The target is a DUF6265 domain-containing protein from Pseudomonadota.

Target sequence: MALAWSVAAAIPAAAAGGAAIDQLAWMSGTWGAEKDGRWTEEHWTAPRGGLMLGVNRTGAGDAARGFEFLRIQAGSDGVLSYWAAPAGQAPVPFRLTASTADSVTFENPQHDFPTVITYRREGDRLQATIAGPGGAKAMSWTWQRR

Starting minibinder sequence: MSKKLLSVEEILDVVEEYAQFIRLEGAPNFIKVVEKVVKEAAGEITEDELYELADKLYEKIEKDPKLKDEKAMEKELKKLKKELKKKKEEQ

The predicted pose of the binder on its target:
């Protein structure tokens, strides 16, 4: 008996979720910021097959300080979700709640922190913001396109 | 290397900029503590010194996760700030 239930084979027919993720192509690319030897980077693949893959890493000089694996794809209900997986940890999903031509918001009200993740692009700049309930403890990153 | 001594407002701006270069569980508390303790040194600290203090605290937390406790973190940063001031007086 095969233990690998055919998860990949049970993928629903391509639908609005596939078309919706194409509208996030604006955030794909290589994005970075650097000051005095300190650096932070985020990389996103273009949408393909209903999937975007991302990675973030941060460091100083020749030493990495941390990294995260990321992905965006539709969940089982067909709504796009953002999964964040700090190294060695299980992914935490955040469900899409809003988008415009140059911004997208993902939320998980049951998560401790953050509960909201927002990306916005302005020209060659990409901004990410995370926050708790009611915008508490907001932190932001602004990267240049490379 | 910047030798300009920072005002309170400039300290807040520098801490906000520094926050972009860390990826740490509990980062909001880390940034809050750095901001709180370093503001007390307004008029006495440069941007480079602020970055040095924040980096040193970050490195200590990596080696001893018990320092993620807010009171422990604050105590450690105050110790580091005192050490920096003592080193400057010896120059």
């Amino acid at each position: 008996m095969a233990l690998a239930w055919s998860v990949a084979a049970a993928i629903p027919a391509a639908a609005a979720g596939g078309a919706a993720i194409d509208q996030l192509a604006w955030m794909s690319g290589t994005w970075g910021a650097e000051k005095d030897g300190r650096w932070t980077e985020e990389h996103w693949t273009a949408p393909r097959g209903g999937l975007m893959l991302g990675v973030n890493r941060t460091g100083a000089g020749d030493a990495a300080r941390g990294f995260e694996f990321l992905r965006i794809q539709a969940g089982s209900d067909g709504v796009l979700s953002y999964w964040a997986a700090p190294a060695g940890q299980a992914p935490v999903p955040f469900r899409l709640t809003a988008s415009t031509a140059d911004s997208v918001t993902f939320e998980n009200p049951q998560h401790d922190f953050p509960t909201v993740i927002t990306y916005r692009r302005e020209g060659d700049r990409l901004q990410a913001t995370i926050a708790g309930p009611g915008g508490a403890k907001a932190m932001s990153w602004t990267w240049q396109r490379r | 290397m910047s030798k300009k001594l920072l005002s309170v407002e400039e300290i807040l701006d520098v801490v906000e900029e520094y926050a972009q270069f860390i990826r740490l569980e509990g980062a909001p508390n880390f940034i809050k503590v750095v901001e709180k303790v370093v503001k007390e040194a307004a008029g006495e600290i440069t941007e480079d010194e602020l970055y040095e203090l924040a980096d040193k605290l970050y490195e200590k937390i990596e080696k001893d996760p018990k320092l993620k406790d807010e009171k422990a973190m604050e105590k450690e940063l105050k110790k580091l700030k005192k050490e920096l001031k003592k080193k400057k007086e010896e120059q």

All structures and binding outcomes here are computed, not measured.

Candidate 1 mutates the binder's phenylalanine 21 to alanine, proline 28 to isoleucine and tyrosine 58 to lysine. Phe21, in helix 1, rests against target Ala33 to Lys35 and Arg38 to Thr40. Loop residue Pro28 meets target Phe113, Lys137 and Met139, and Tyr58, in helix 3, meets target Arg65. Predicted binding goes down sharply. No reliable pose emerges, plausibly because alanine cannot fill the ring's space and lysine faces a positive arginine.

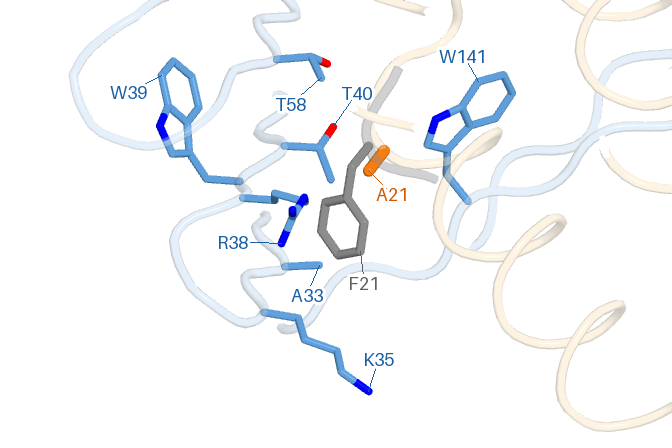
Phenylalanine 21 to alanine, overlaid on the earlier pose, with the old side chain gray, the new one orange and target residues including Lys35, Arg38 and Trp39 blue. Throughout, dashed lines are the polar contacts of just the one model drawn; a bond that most other predictions lack is treated as absent in the text.

Candidate 2 mutates glutamine 20 to tyrosine and glutamate 47 to aspartate. Gln20, in helix 1, lies against target Trp141 and hydrogen-bonds to it and to the Thr142 backbone. Glu47, in helix 3, forms a salt bridge with target Lys35. Predicted outcome: a large loss of affinity. The binder's placement becomes uncertain. Tyrosine may fit poorly where the amide sat, and aspartate may fall short of the lysine.

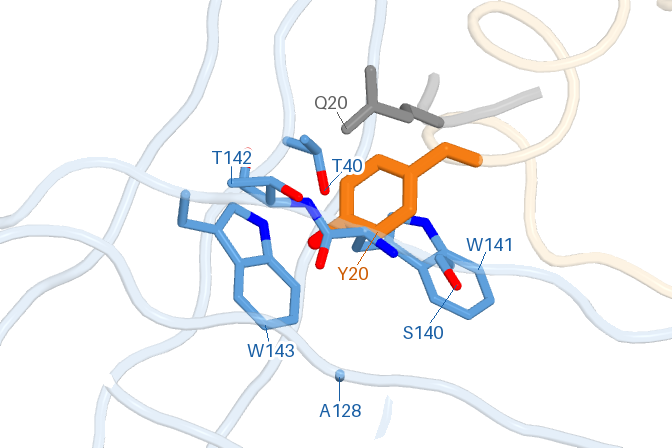
Glutamine 20 to tyrosine, overlaid on the earlier pose near target Trp141 and Thr142.

Candidate 3 mutates tyrosine 51 to phenylalanine and lysine 81 to leucine. Tyr51, in helix 3, leans on target Arg38, while Lys81, in helix 4, has no lasting target contact. Compared with the working design, this binder shows a predicted gain in affinity, and both mutations carry forward. Phe51 meets target Lys35 as well as Arg38, perhaps because a ring without the hydroxyl suits their hydrocarbon stems. Leu81 stays off the interface but could contribute indirectly.

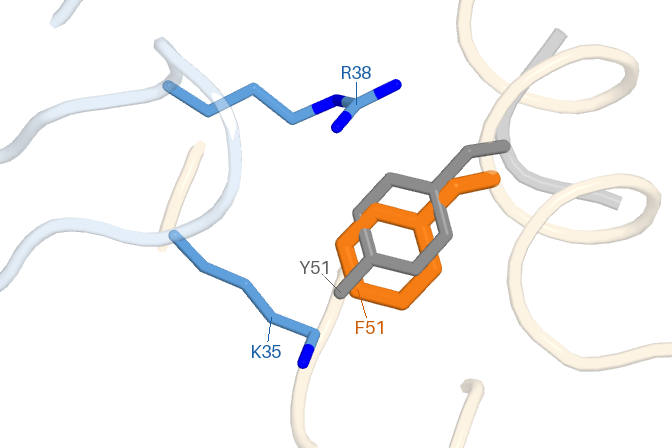
Tyrosine 51 to phenylalanine, beside target Lys35 and Arg38.

Candidate 4 mutates glutamine 20 to phenylalanine and phenylalanine 21 to serine. The old residues cover target Trp141 and the patch around Trp39, respectively. The modelled effect on binding: severe impairment. No dependable pose remains. Moving the ring back one position probably sacrifices both glutamine's side-chain hydrogen bond and the broad packing at 21.

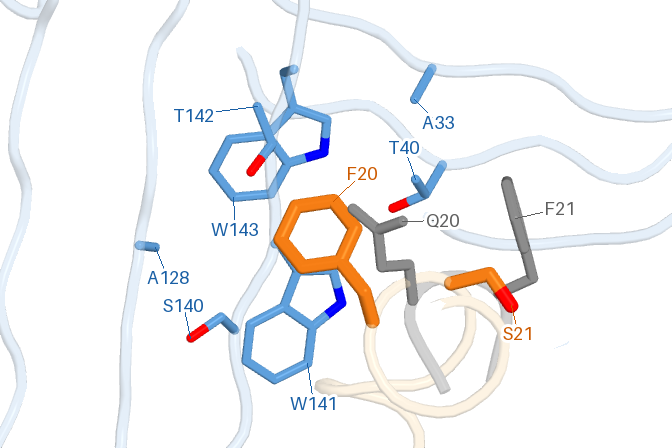
Phenylalanine 21 to serine and glutamine 20 to phenylalanine, overlaid on the earlier pose near target Thr40 and Trp141.

Candidate 5 mutates tyrosine 18 to glutamate, glutamate 47 to glutamine and aspartate 55 to histidine. Tyr18, in helix 1, grazes target Arg38 and Arg65. Asp55, in helix 3, bridges those arginines, and Glu47 pairs with target Lys35. Expected hold on the target: much looser. The complex is unresolved, possibly because helix 3 loses acids that complement this basic surface.

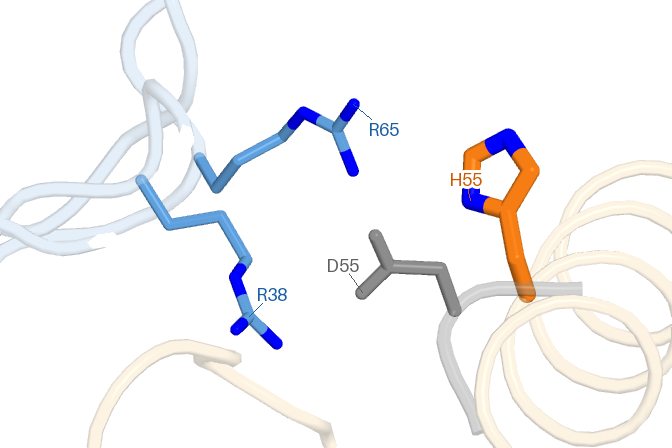
Aspartate 55 to histidine, beside target Arg38 and Arg65.

Candidate 6 mutates alanine 19 to lysine, glutamine 20 to phenylalanine and glutamate 52 to tryptophan. Ala19 brushes target Met139 and Trp141, Gln20 bonds to target Trp141 and Thr142, and Glu52 skims target Arg38. Computed binding falls steeply. No trustworthy pose is found, and either added bulk or the missing amide could be responsible.

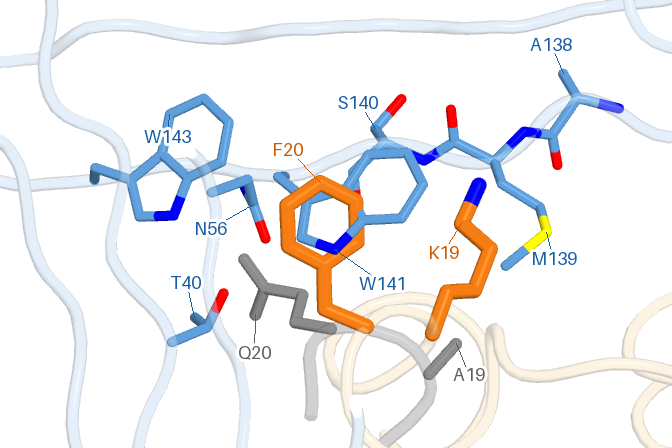
Glutamine 20 to phenylalanine and alanine 19 to lysine, overlaid on the earlier pose near target Met139 and Trp141.

Candidate 7 mutates alanine 27 to isoleucine, phenylalanine 51 to tyrosine and aspartate 55 to asparagine. Loop residue Ala27 touches target Met139, Phe51 covers target Lys35 and Arg38, and Asp55 pairs with target Arg38 and Arg65. Predicted outcome: a large affinity loss. The binder finds no clear placement. Asparagine keeps aspartate's shape without its charge, making lost salt bridges a likely contributor.

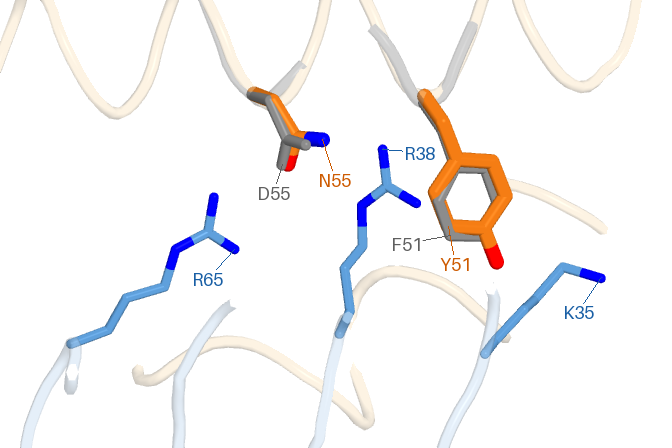
Phenylalanine 51 to tyrosine and aspartate 55 to asparagine, overlaid on the earlier pose near target Lys35, Arg38 and Arg65.

Candidate 8 mutates asparagine 29 to aspartate and lysine 32 to glutamate, both in helix 2 and without persistent target contacts. Against the working design, it shows a computed gain in affinity, and both mutations are kept. Asp29 forms a salt bridge with target Lys137, which Glu32 lightly touches. A more negative helix probably suits that lysine.

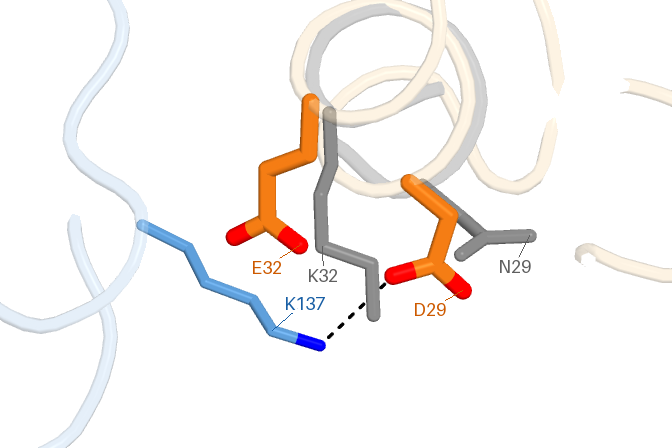
Asparagine 29 to aspartate and lysine 32 to glutamate, beside target Lys137.

Candidate 9 mutates isoleucine 22 to valine and glutamate 59 to aspartate. Loop residue Ile22 grazes target Thr58 and Arg65, while Glu59, in helix 3, has no regular partner. This pair on the target: predicted impairment. Val22 gains contacts with target Met139 and Trp141, and Asp59 pairs with target Arg65, but binder Gln20 and Phe21 lose their backbone hydrogen bonds. The segment seems to shift, at a net cost.

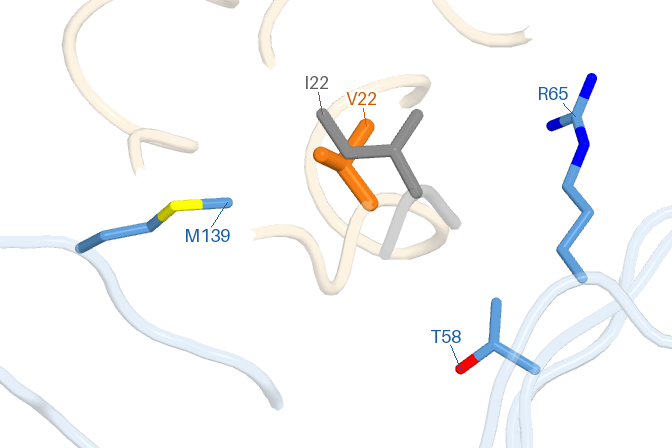
Isoleucine 22 to valine, with target Thr58, Arg65 and Met139.

Candidate 10 mutates proline 28 to glycine and tyrosine 58 to glutamate. Pro28 nestles against target Phe113, Lys137 and Met139, and Tyr58 against target Arg65. Modelled hold on the target: far looser. No convincing pose appears. Glycine may slacken the loop, and both mutations remove packing surface.

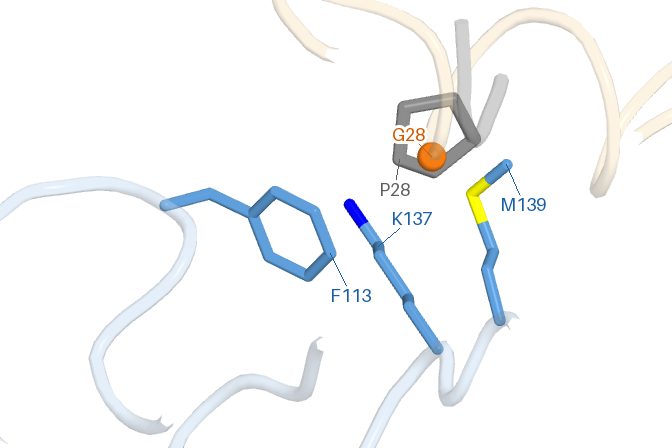
Proline 28 to glycine, with target Phe113, Lys137 and Met139.

Candidate 11 mutates phenylalanine 21 to tyrosine, arginine 23 to tyrosine and alanine 27 to isoleucine. Phe21 covers the patch around target Trp39, loop residue Arg23 engages target Asn56, Gly66 and Glu68, and Ala27 touches target Met139. Predicted binding goes up, and this becomes the working design. Tyr21 preserves the old contacts. Tyr23 gives up the Glu68 salt bridge and Asn56 hydrogen bond, but lies over target Arg65 and Gly66 and hydrogen-bonds to the Ala87 backbone. Binder positions 27 and 28 both leave Met139. A flat ring over glycine may explain the gain, though no mutation is isolated.

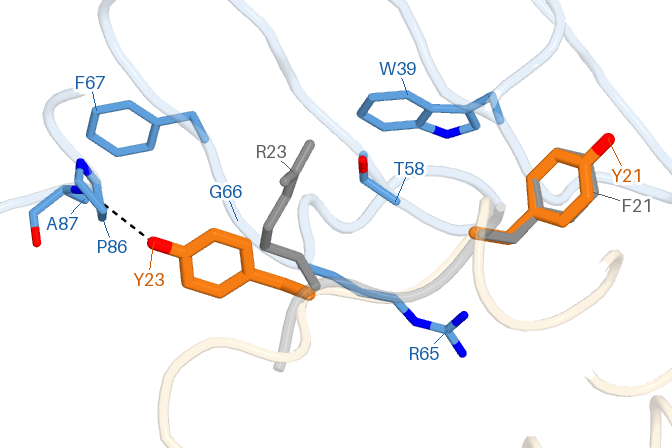
Phenylalanine 21 to tyrosine and arginine 23 to tyrosine, with target Trp39, Arg65, Gly66 and Ala87.

Candidate 12 mutates tyrosine 21 to phenylalanine and leucine 24 to alanine. Tyr21 occupies the patch around target Trp39, and loop residue Leu24 rests on target Met139. Predicted outcome: loss of affinity. Phe21 keeps the same contacts while Ala24 loses the methionine, which suggests missing hydrophobic packing, although the hydroxyl may also matter.

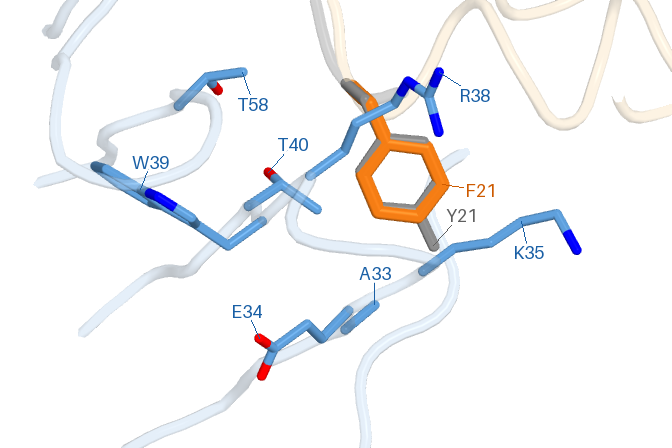
Tyrosine 21 to phenylalanine, with target Lys35, Arg38 and Trp39.

Candidate 13 mutates leucine 24 to alanine and lysine 39 to valine. Leu24 contacts target Met139, while binder Lys39, in helix 2, has no consistent target partner. Relative to the working design, modelled affinity is far lower. Neither new residue holds a target contact, and Tyr23 comes away from target Arg65. Ala24 is again suspect. The contacts do not fully explain the larger drop, though valine is generally a poor helix former.

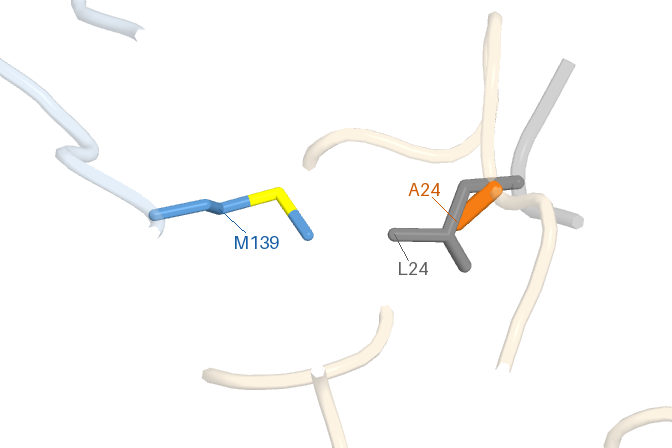
Leucine 24 to alanine, beside target Met139.

Candidate 14 mutates tyrosine 23 to valine and glutamate 47 to aspartate. Tyr23 spans target Arg65, Gly66 and Ala87, and Glu47 pairs with target Lys35. These mutations on the target: expected impairment. Val23 retains packing without the Ala87 hydrogen bond, and Asp47 only brushes the lysine. Both replacements appear too short.

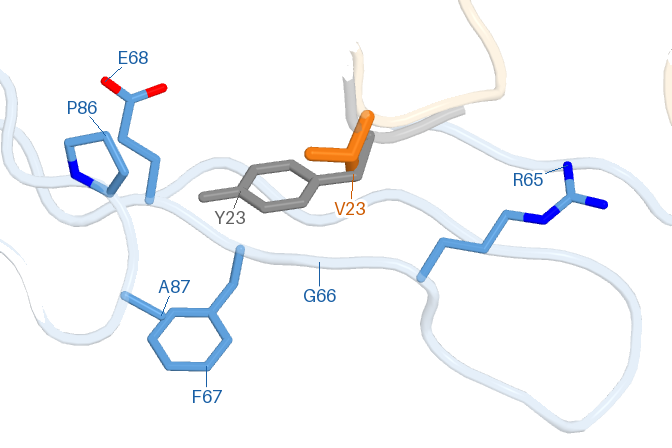
Tyrosine 23 to valine, with target Arg65, Gly66 and Ala87.

Candidate 15 mutates isoleucine 22 to valine and tyrosine 23 to alanine. Ile22 skims target Thr58 and Arg65, while Tyr23 reaches across target Arg65 and Gly66 to Ala87. Computed hold on the target: looser. Val22 keeps the light contacts, but Ala23 loses the hydrogen bond and close packing, making the missing tyrosine the likelier cause.

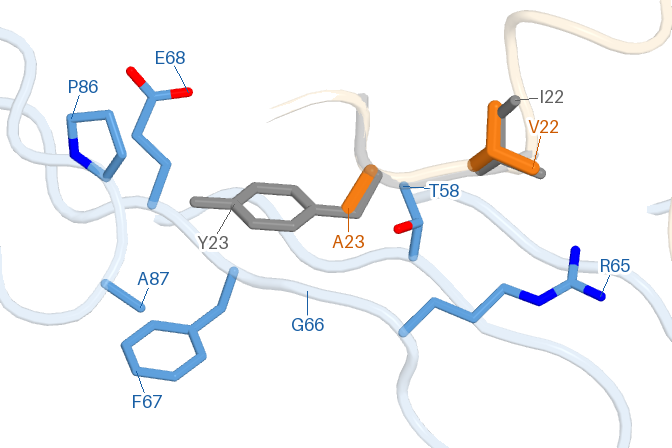
Tyrosine 23 to alanine and isoleucine 22 to valine, with target Thr58, Arg65 and Gly66.

Candidate 16 mutates glutamine 20 to threonine, isoleucine 22 to asparagine and aspartate 55 to glutamate. Gln20 bonds to target Trp141 and Thr142, Ile22 grazes target Thr58 and Arg65, and Asp55 bridges target Arg38 and Arg65. Predicted binding drops heavily. The pose is uncertain. Position 20 stays polar and 55 stays acidic, so their lengths may matter, as may hydrophobicity at 22.

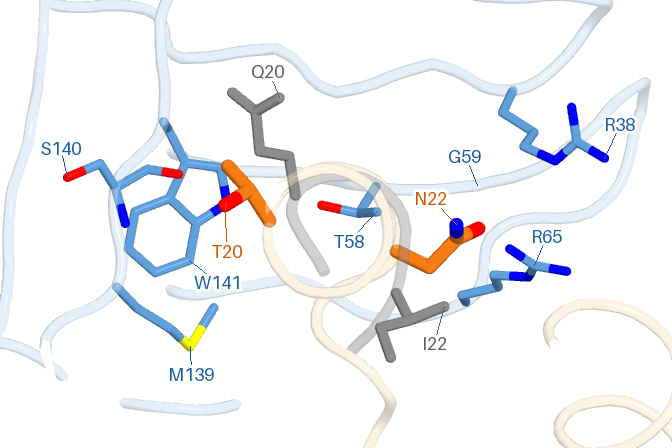
Glutamine 20 to threonine and isoleucine 22 to asparagine, overlaid on the earlier pose near target Thr58, Arg65 and Trp141.

Candidate 17 mutates glutamate 25 to tyrosine and tyrosine 58 to glutamate. Loop residue Glu25 touches target Pro86 and hydrogen-bonds to Gln89, close to the like-charged Glu68. Tyr58 lies along target Arg65. Predicted outcome: a major loss of affinity. Tyr25 packs against Pro86 and Gln89 without the hydrogen bond. Glu58 gains a salt bridge to Arg65, but that arginine loses its backbone hydrogen bond with binder Tyr21 and its packing with Tyr23. Better charge matching apparently cannot repay these losses.

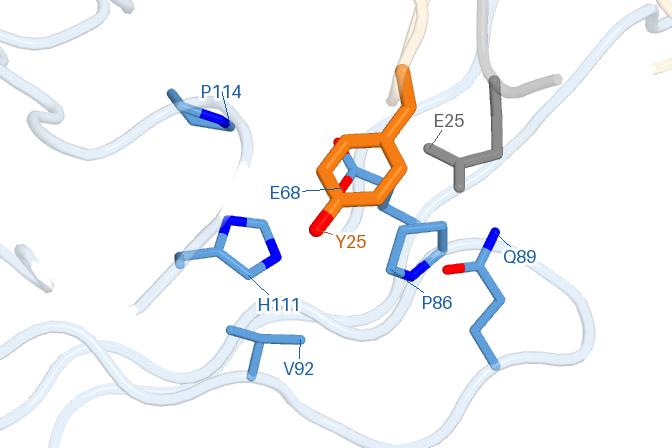
Glutamate 25 to tyrosine, with target Glu68, Pro86 and Gln89.

Candidate 18 mutates leucine 24 to tyrosine and glutamate 47 to tryptophan. The old residues meet target Met139 and Lys35, respectively. Compared with the working design, this binder shows a large predicted loss of affinity. It has no well-defined pose. Tryptophan cannot form the salt bridge, and either ring may crowd the interface.

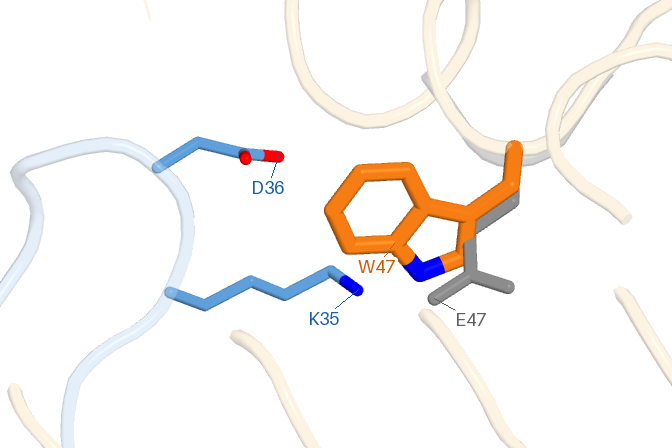
Glutamate 47 to tryptophan, overlaid on the earlier pose near target Lys35 and Asp36.

The best design is candidate 11, which carries Tyr21, Tyr23, Ile27, Asp29, Glu32, Phe51 and Leu81. It is predicted to bind far better than the start, with a confidently modelled interface.

Final sequence: MSKKLLSVEEILDVVEEYAQYIYLEGIPDFIEVVEKVVKEAAGEITEDELFELADKLYEKIEKDPKLKDEKAMEKELKKLLKELKKKKEEQ

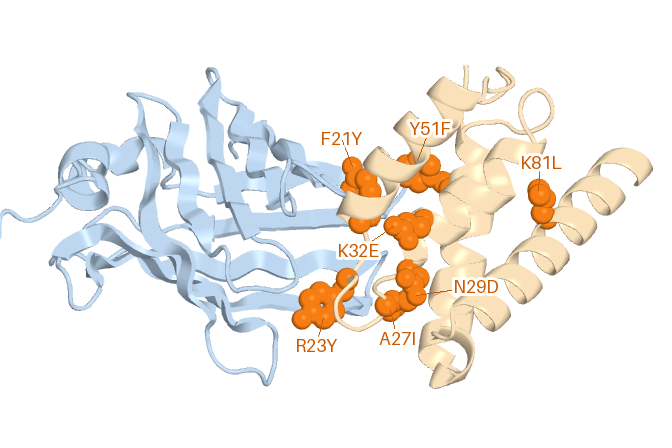
The final complex, with the target pale blue, the binder pale orange and side chains that differ from the start as orange spheres.

The predictions favor a binder anchored by the end of helix 1 and the following loop. They prefer glutamine at 20 for target Trp141 and Thr142, an aromatic ring at 21 for the strands around target Trp39, and tyrosine at 23 to cover target Arg65 and Gly66 and reach Ala87. Leucine at 24 supplies hydrophobic contact with target Met139, and glutamate at 25 hydrogen-bonds to target Gln89.

For the target's basic Lys35, Arg38 and Arg65, they favor a mixture on helix 3: salt bridges from Glu47, Asp55 and Glu59, with aromatic packing from Phe51 and Tyr58. Acids on helix 2 suit target Lys137, with Glu32 making that bridge in the final model.

They argue against replacing Gln20 or Pro28, shrinking 21, 23 or 24, neutralizing or resizing the acids at 47 and 55, and exchanging the ring at 58 for a charge. Because every candidate combines mutations, each of these single-position preferences remains an inference.